User: The target is Lcl C-terminal domain-containing protein, from Betaproteobacteria, and the binder is a 71-residue miniprotein.
Target sequence: MKASRYLFLLLLASAPVLAEQTCDTHTYPMSTPTERFTDNGDGTLTDNESGLMWMRCSLGQSWTGTSCSGSPNSYTWQAAQETAKVLNQHGGYANYTDWRMPHIPELAMIVERQCANPRINLVLFPATPASYFWTATGRRGKGMAAEGYLLSFGPEGAGHEQKEDLHYARLVRAGK
Starting binder: MTELERDIEELQRAKKKLEEAEDNGAPSSELNKLEIEVLTAIIAVFGKLTEESAQTLRDHGMDPDDFNEPF

Computed backbone of the complex, before any changes:
């Protein structure tokens, strides 16, 4: 029997510090104030300025009635578009069957200039990662068609990446 | 001049700069940089766009719908 000189080292596992969103309410007016949107009560918002309807959750999360649960999925550019197509073919979402990836200017309309990490209104779009999201806008030109354009809700802003790379997606539809 | 009008003028400048660089046969590294400048300017404009301010974009000769495929 080994004599118990076991020093119980309490391993203070440093949990990763989850950096919280920061919003500067004094320098910039909100670009996505909650009153601009209609909460449809079904996991969708209507943006009354653009007429677009947005899924509140990132693709791969589930709407809980108040928030977005689960981890968002990452997708290749093609897989994100195919996921929307399959969704539409299998009953859609919120009784709509015309969901799609947004184009760059559409995704830019939901950037919250007042906030960082992520640059989105988390009341409207809960649990949105501060990372790149695909747009439906592909790069054009010889040798560049293998890339698509992205918008990050992190510090990166606009970008272009290989369509085979994995990034997040959020779906939109033309509202009424 | 409003902030939106400054952003619209920056978008016009960025688009013109990219077009001139393309016409002059600039290298891919320059074109990539200028392309990101155009996208950044699009984001700045469209992040402020309202129903009323879409007319300001049209008054500068730009149709909002053209920016779905900006290149």
């Amino acid at each position: 029997m080994k004599a118990s000189r076991y020093l119980f080292l309490l391993l203070l596992a440093s949990a990763p510090v989850l950096a919280e969103q920061t919003c500067d309410t004094h320098t910039y007016p909100m670009s996505t104030p909650t009153e601009r949107f209609t909460d449809n009560g079904d996991g969708t918002l209507t943006d009354n300025e653009s007429g677009l309807m947005w899924m509140r959750c990132s693709l791969g999360q589930s709407w809980t009635g108040t928030s977005c649960s689960g981890s968002p999925n990452s997708y290749t550019w093609q897989a994100a578009q195919e996921t929307a197509k399959v969704l539409n073919q299998h009953g859609g979402y919120a009784n709509y069957t015309d969901w799609r990836m947004p184009h760059i200017p559409e995704l830019a309309m939901i950037v919250e200039r007042q906030c960082a990490n992520p640059r989105i209104n988390l009341v409207l779009f809960p649990a949105t990662p501060a990372s790149y999201f695909w747009t439906a806008t592909g790069r054009r030109g010889k040798g560049m068609a293998a890339e698509g354009y992205l918008l990050s809700f992190g510090p990166e802003g606009a970008g272009h990446e290989q369509k085979e790379d994995l990034h997040y997606a959020r779906l939109v539809r033309a509202g009424k | 001049m409003t902030e939106l009008e400054r952003d619209i003028e920056e978008l016009q400048r960025a688009k013109k700069k990219l077009e001139e660089a393309e016409d002059n046969g600039a290298p891919s590294s320059e074109l990539n940089k200028l392309e990101i400048e155009v996208l950044t300017a699009i984001i700045a404009v469209f992040g402020k766009l309202t129903e009323e301010s879409a007319q300001t974009l049209r008054d500068h000769g730009m149709d909002p719908d053209d920016f779905n495929e900006p290149f």
How does the starting design sit?

Advisor: Mostly through its second helix. There, Ile36, Leu39, Ile43 and Phe46 form a greasy stripe over the target's Gly159, His160, Tyr149, Ala158, Ala108, Leu151, Pro105 and Met109. Charges frame it: binder Glu35 pairs with target Arg139, and Glu3 on helix 1 with Arg113. At the far end, Phe67, Asn68 and Phe71 reach Pro105, His103 and Tyr149. The poses and the binding changes alike are computed, a structure prediction model's judgement of each interface, not measurements.

User: True or false: with asparagine 32 to leucine, phenylalanine 46 to tyrosine and glutamate 51 to lysine, the binder no longer binds the target as well as the starting design.

Advisor: True; predicted binding is far weaker, and the start remains the running best. Asn32 hydrogen-bonds to target Arg139, Phe46 lies on Pro105 and Met109, and Glu51, in a loop, makes a backbone hydrogen bond to Glu49. The model finds no reliable placement for the variant, so its new contacts can't be read. Tyrosine's added hydroxyl may suit the apolar spot at 46 poorly, but the three substitutions can't be separated.

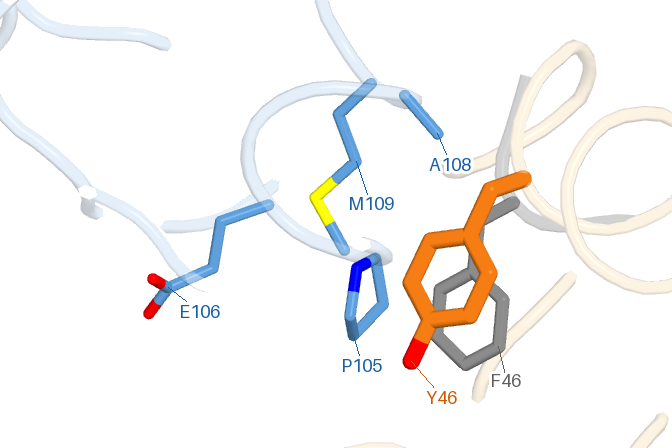
Phenylalanine 46 to tyrosine, with the old side chain in gray, the new one in orange and target residues Pro105, Glu106, Ala108 and Met109 in blue; the variant is laid onto the earlier pose. In every panel, a dashed line is a polar contact in that particular model; the text follows the consensus of the predictions, so the two can differ.

User: Would isoleucine 36 to leucine, phenylalanine 46 to methionine and phenylalanine 67 to tyrosine help or hurt the interaction?

Advisor: Hurt, and by a large margin, in the prediction; the running best is unchanged. Ile36 rests on target Gly159 and His160, while Phe46 and Phe67 both meet Pro105. Again the variant has no dependable pose. Two of the three substitutions alter aromatic side chains facing Pro105, which may matter, though this round can't show which one does the damage.

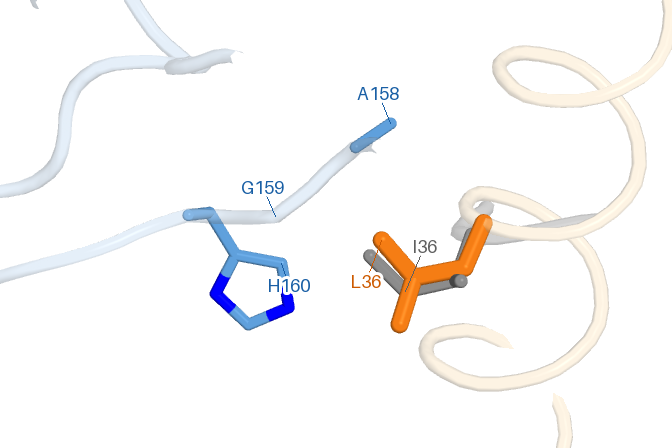
Isoleucine 36 to leucine, near target residues Ala158, Gly159 and His160.

User: With glutamate 69 to aspartate, in the loop after helix 4, is binding tightened or loosened?

Advisor: Seemingly neither: predicted binding is about the same, so the running best stays. Glu69 only grazes the target around His103, Thr137, Gly138 and Arg140. Asp69 forms a salt bridge with Arg140, and neighbouring Pro70 gains contact with Ile104. The acid suits the arginine's charge, yet the extra contacts bring no predicted gain by themselves.

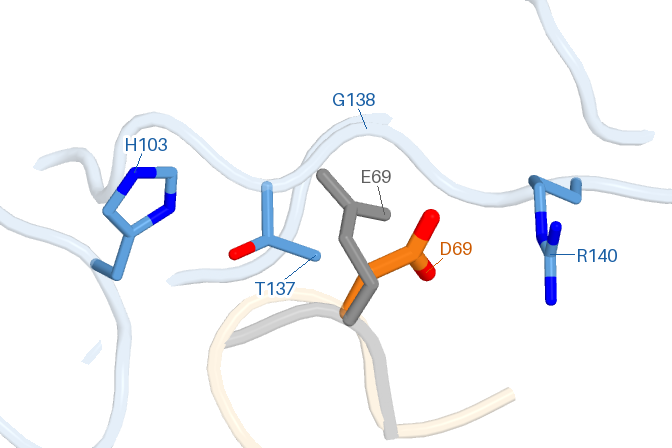
Glutamate 69 to aspartate, beside target residues His103, Thr137, Gly138 and Arg140.

User: Rank isoleucine 42 to valine plus phenylalanine 71 to tyrosine against the running best: which binds more strongly?

Advisor: The running best, by a wide margin in the prediction, and it keeps its place. On helix 2, Val42 gains contact with target Pro105, where Ile42 had only light touches there and at Ile104. At the binder's tail, Phe71 lies against Tyr149, but Tyr71 leaves it for a slight brush with Arg140. Losing that aromatic contact is a plausible cause, though the substitutions came as a pair.

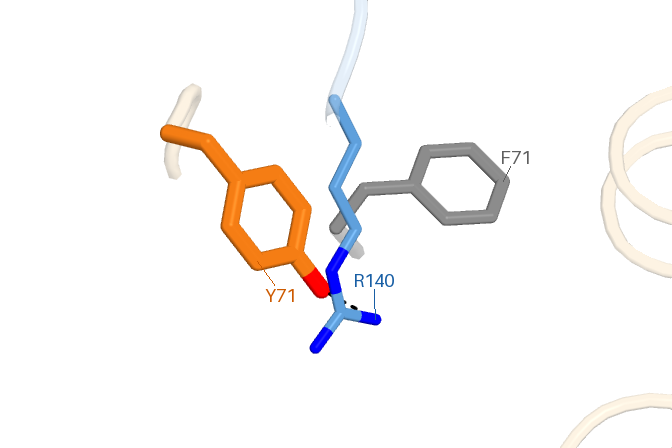
Phenylalanine 71 to tyrosine, near target Arg140, with the old binder laid onto the new pose.

User: Is glutamate 35 to methionine, with isoleucine 43 to asparagine and glutamate 51 to asparagine, a favourable change for binding?

Advisor: No, unfavourable: the predicted loss is large, and the running best stands. Glu35 pairs with target Arg139 and also hydrogen-bonds to Tyr149; Ile43 is buried against Ala108, Leu151 and Ala158. No trustworthy pose emerges for the variant. Methionine can't supply Glu35's charge, and asparagine is polar where Ile43 meets apolar residues, so either could contribute.

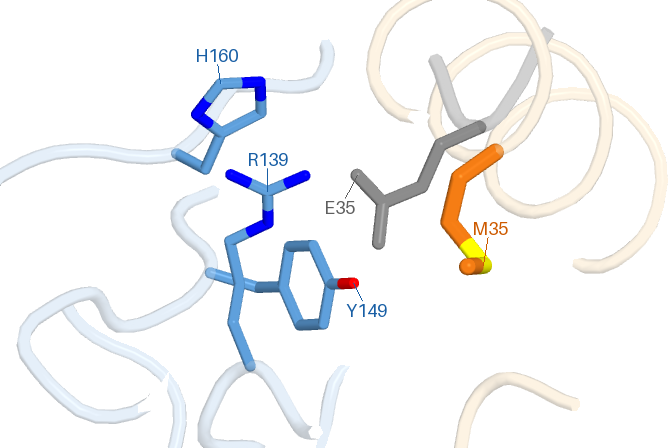
Glutamate 35 to methionine, near target Arg139, Tyr149 and His160, with the variant laid onto the earlier pose.

User: True or false: asparagine 68 to tyrosine, on helix 4, would boost the binder's affinity for the target.

Advisor: True; predicted affinity goes up, and this variant becomes the running best. Asn68 touches His103 and makes backbone hydrogen bonds to His103 and Thr137. Tyr68 keeps the one to Thr137, spreads over His103, Pro105 and Glu106, and adds a hydrogen bond to Glu106. Pro70 also gains contact with Ile104. The likely reason is that a large aromatic side chain with a hydroxyl covers more surface while still satisfying a polar neighbour.

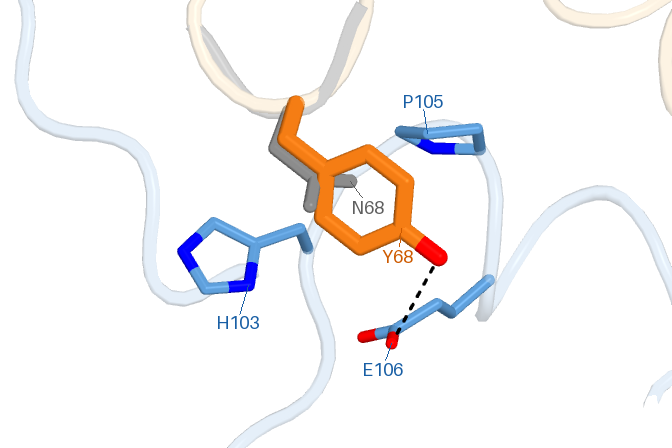
Asparagine 68 to tyrosine, among target residues His103, Pro105 and Glu106.

User: On that new background, true or false: with asparagine 32 to aspartate, the binder no longer binds as well as the running best.

Advisor: False; it is predicted to bind about equally well, so the running best is kept. Asn32's hydrogen bond to target Arg139 becomes a salt bridge, and Asp32 also hydrogen-bonds to His160. The negative charge fits Arg139, but Glu35 already pairs with that arginine, which may limit the benefit.

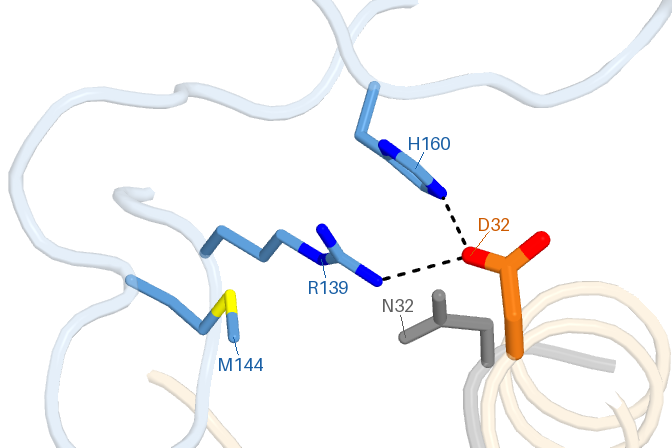
Asparagine 32 to aspartate, near target Arg139, Met144 and His160.

User: Would glycine 47 to alanine, tyrosine 68 to phenylalanine and phenylalanine 71 to methionine help or hurt?

Advisor: Hurt, with a large predicted loss; the running best holds. Ala47, at the end of helix 2, gains contact with target Arg113. Phe68 still covers Pro105 and Glu106 and reaches Met109, but loses His103 and the hydrogen bonds to Glu106 and Thr137. Met71 gives up Tyr149 for a faint touch on Gly138. Phenylalanine lacks the hydroxyl that served Glu106, a possible factor, but the blame can't be divided.

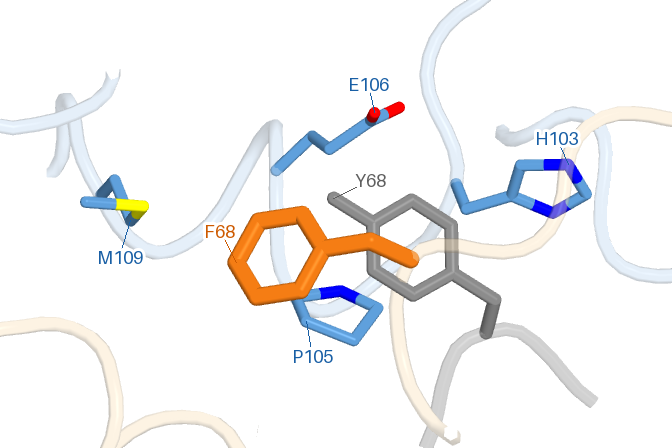
Tyrosine 68 to phenylalanine, by target residues His103, Pro105, Glu106 and Met109.

User: With aspartate 23 to glutamate, asparagine 32 to aspartate and glutamate 69 to aspartate together, is binding tightened or loosened?

Advisor: Tightened, by the model's reckoning, and the trio is carried forward as the running best. Residue 23, on helix 1, has no steady target contact before or after. Asp32 trades a hydrogen bond for a salt bridge with Arg139, and Asp69 keeps the salt bridge Glu69 already had with Arg140. Glu3 also reaches Tyr28, and Leu39 reaches Ile104. Acids suit these arginines, but substitutions 32 and 69 were each roughly neutral alone on earlier backgrounds, so the gain belongs to the set.

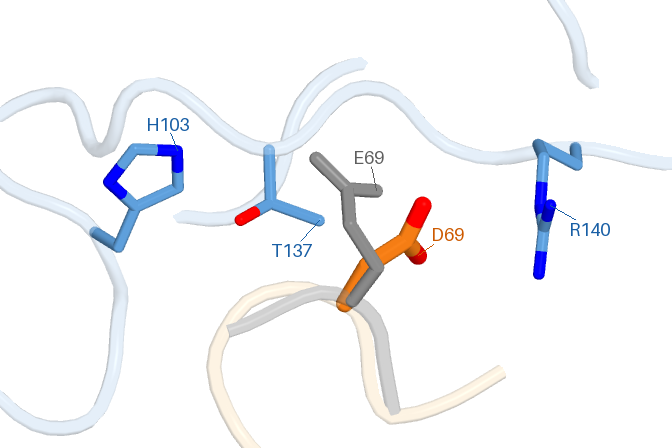
Glutamate 69 to aspartate, near target His103, Thr137 and Arg140.

User: Rank aspartate 32 to glutamate plus aspartate 69 to lysine against the running best: which binds more strongly?

Advisor: The running best is predicted to bind more strongly, and it stays. Glu32 loses the salt bridge with target Arg139, turning to His160 instead. Lys69 abandons Arg140 for a light touch on Thr137, although binder Glu22 picks up a salt bridge with Arg140. A positive lysine is a poor match for an arginine, which may explain part of the loss.

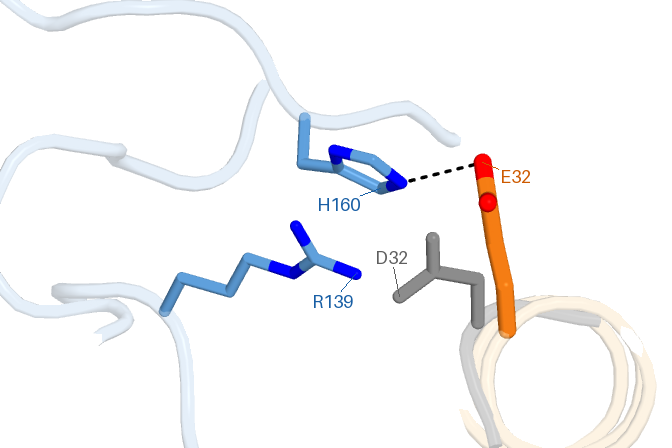
Aspartate 32 to glutamate, near target Arg139 and His160.

User: Is isoleucine 36 to threonine a favourable change for binding?

Advisor: Neutral: predicted binding is about the same, and the running best remains. Ile36 rests on target Gly159 and His160, while the smaller, more polar Thr36 makes only light contact with Ala158 and His160. Leu39 gains contact with Gly159, which may compensate.

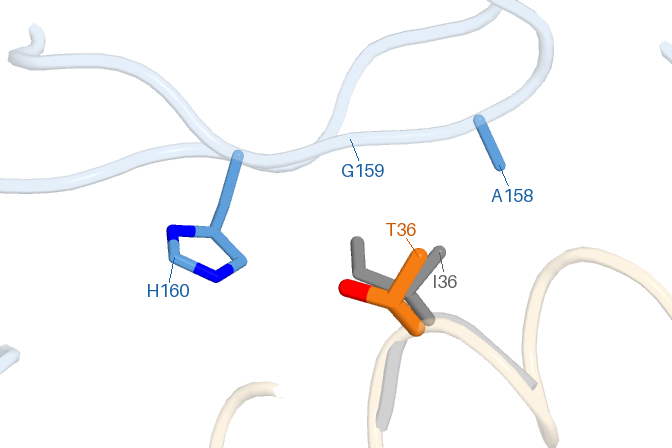
Isoleucine 36 to threonine, near target Ala158, Gly159 and His160.

User: True or false: serine 53 to threonine, on helix 3, would boost affinity.

Advisor: True; predicted affinity rises, and Thr53 joins the running best. The contacts don't explain it: neither side chain holds a steady contact with the target, and Thr50 even loses its contact with Glu49.

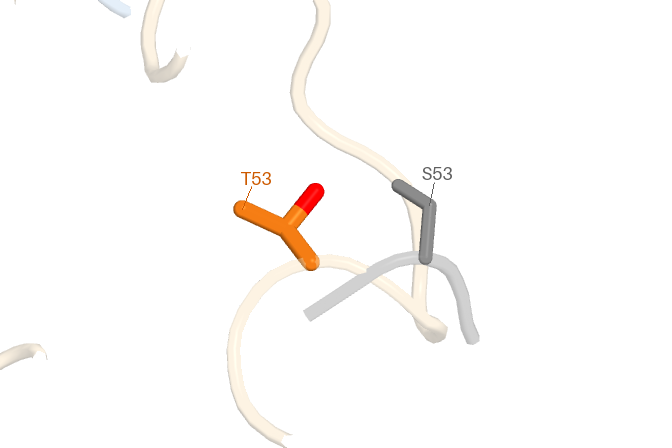
Serine 53 to threonine, with no target residue close enough to be drawn.

User: True or false: with isoleucine 42 to methionine, the binder no longer binds as well as the running best.

Advisor: True; it is predicted to bind far less well, and the running best is unchanged. Met42 makes fuller contact with target Ile104 than Ile42 did, but Phe46 loses Met109. The longer side chain may disturb its neighbours on helix 2, so one more contact doesn't guarantee a better interface.

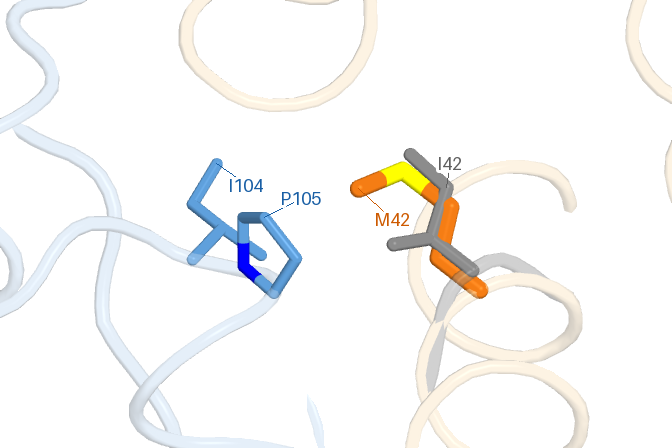
Isoleucine 42 to methionine, near target Ile104 and Pro105.

User: Would glutamate 51 to glutamine, phenylalanine 67 to leucine and phenylalanine 71 to tyrosine help or hurt?

Advisor: Hurt, by a large predicted margin; the running best stays. Gln51 keeps the backbone hydrogen bond to target Glu49. Leu67 retains only a light touch on Pro105, Tyr71 swaps Tyr149 for Arg140, and Tyr68 loses its hydrogen bond to Glu106. Losing the aromatic ring at 67 and the Tyr149 contact at 71 are both plausible causes, and they can't be told apart here.

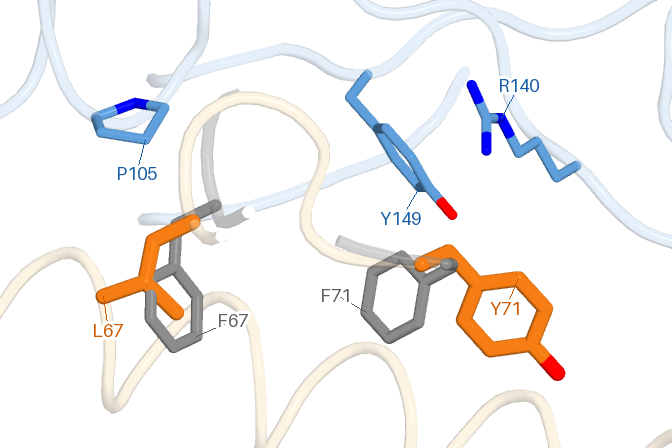
Phenylalanine 67 to leucine and phenylalanine 71 to tyrosine, near target Pro105, Arg140 and Tyr149.

User: With lysine 48 to asparagine and threonine 50 to serine, in the loop after helix 2, is binding tightened or loosened?

Advisor: Tightened, according to the prediction, and the pair enters the running best. Lys48 sits against target Arg113 with a charge of the same sign; Asn48 keeps the contact without that charge. Residue 50 touches Glu49 lightly either way. Relief of repulsion at 48 is the likelier reason, though the two weren't separated.

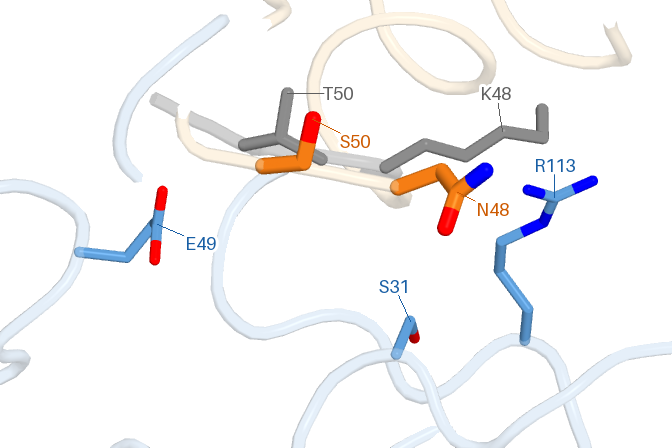
Lysine 48 to asparagine and threonine 50 to serine, near target Ser31, Glu49 and Arg113.

User: Rank glutamate 35 to arginine plus isoleucine 36 to valine against the running best: which binds more strongly?

Advisor: The running best, in the prediction; the variant is worse and is dropped. Arg35 loses Glu35's salt bridge with target Arg139 and its contacts with Tyr149, putting like charges close together while touching Met144. Val36 has only light contact with Ala158 and His160, and Pro70 loses Ile104. The charge reversal at 35 is the more likely culprit, since position 36 tolerated threonine.

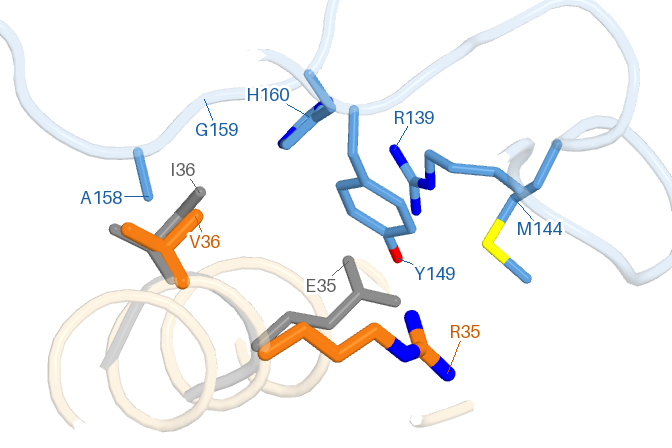
Glutamate 35 to arginine and isoleucine 36 to valine, near target Arg139, Met144, Tyr149, Ala158, Gly159 and His160.

User: Is phenylalanine 67 to valine a favourable change for binding?

Advisor: No, unfavourable: the predicted loss is large, and the running best stands. Phe67 touches target Ile104 and Pro105 only lightly, yet with Val67 the model finds no reliable pose. As this substitution is alone, the loss is its own; valine's smaller, non-aromatic side chain probably fills the space less well.

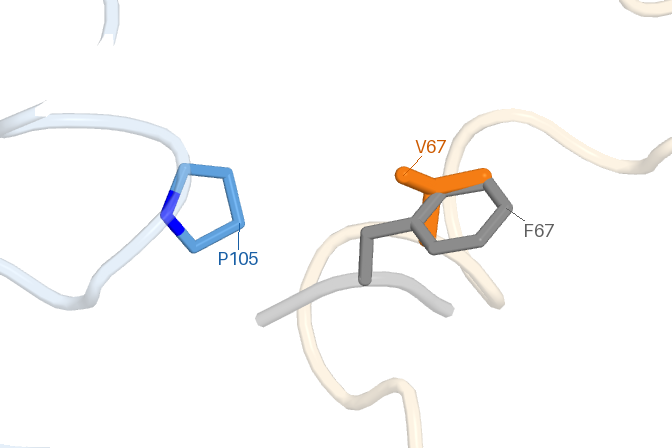
Phenylalanine 67 to valine, near target Pro105.

User: Which design is the overall best, and what does this target want from a binder?

Advisor: The overall best is the design left by the lysine 48 and threonine 50 round, predicted to bind far better than the start. It carries Glu23, Asp32, Asn48, Ser50, Thr53, Tyr68 and Asp69.
Final binder: MTELERDIEELQRAKKKLEEAEENGAPSSELDKLEIEVLTAIIAVFGNLSEETAQTLRDHGMDPDDFYDPF

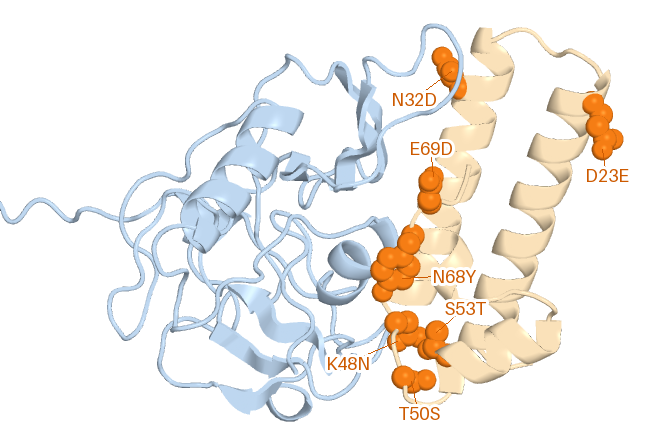
The whole final complex, with the target in pale blue, the binder in pale orange and the side chains that differ from the start as orange spheres.

The predictions favor an apolar helix 2, with Leu39, Ile43 and Phe46 over the target's Pro105, Ala108, Met109, Tyr149, Leu151 and Ala158. Ile42 is best left alone, since methionine there costs a lot, whereas 36 has some freedom. They also favor acids facing the arginines: Glu3 to Arg113, Glu35 and Asp32 to Arg139, Asp69 to Arg140. Positive side chains near these arginines are best avoided, though that evidence comes from combined substitutions. At the far end, position 68 wants tyrosine, large and aromatic with a hydroxyl near Glu106, and 67 wants phenylalanine. Phe71 against Tyr149 also looks worth keeping, although it was only ever changed alongside other residues. Finally, Thr53 is a reminder that a predicted gain can come with no visible contact to explain it.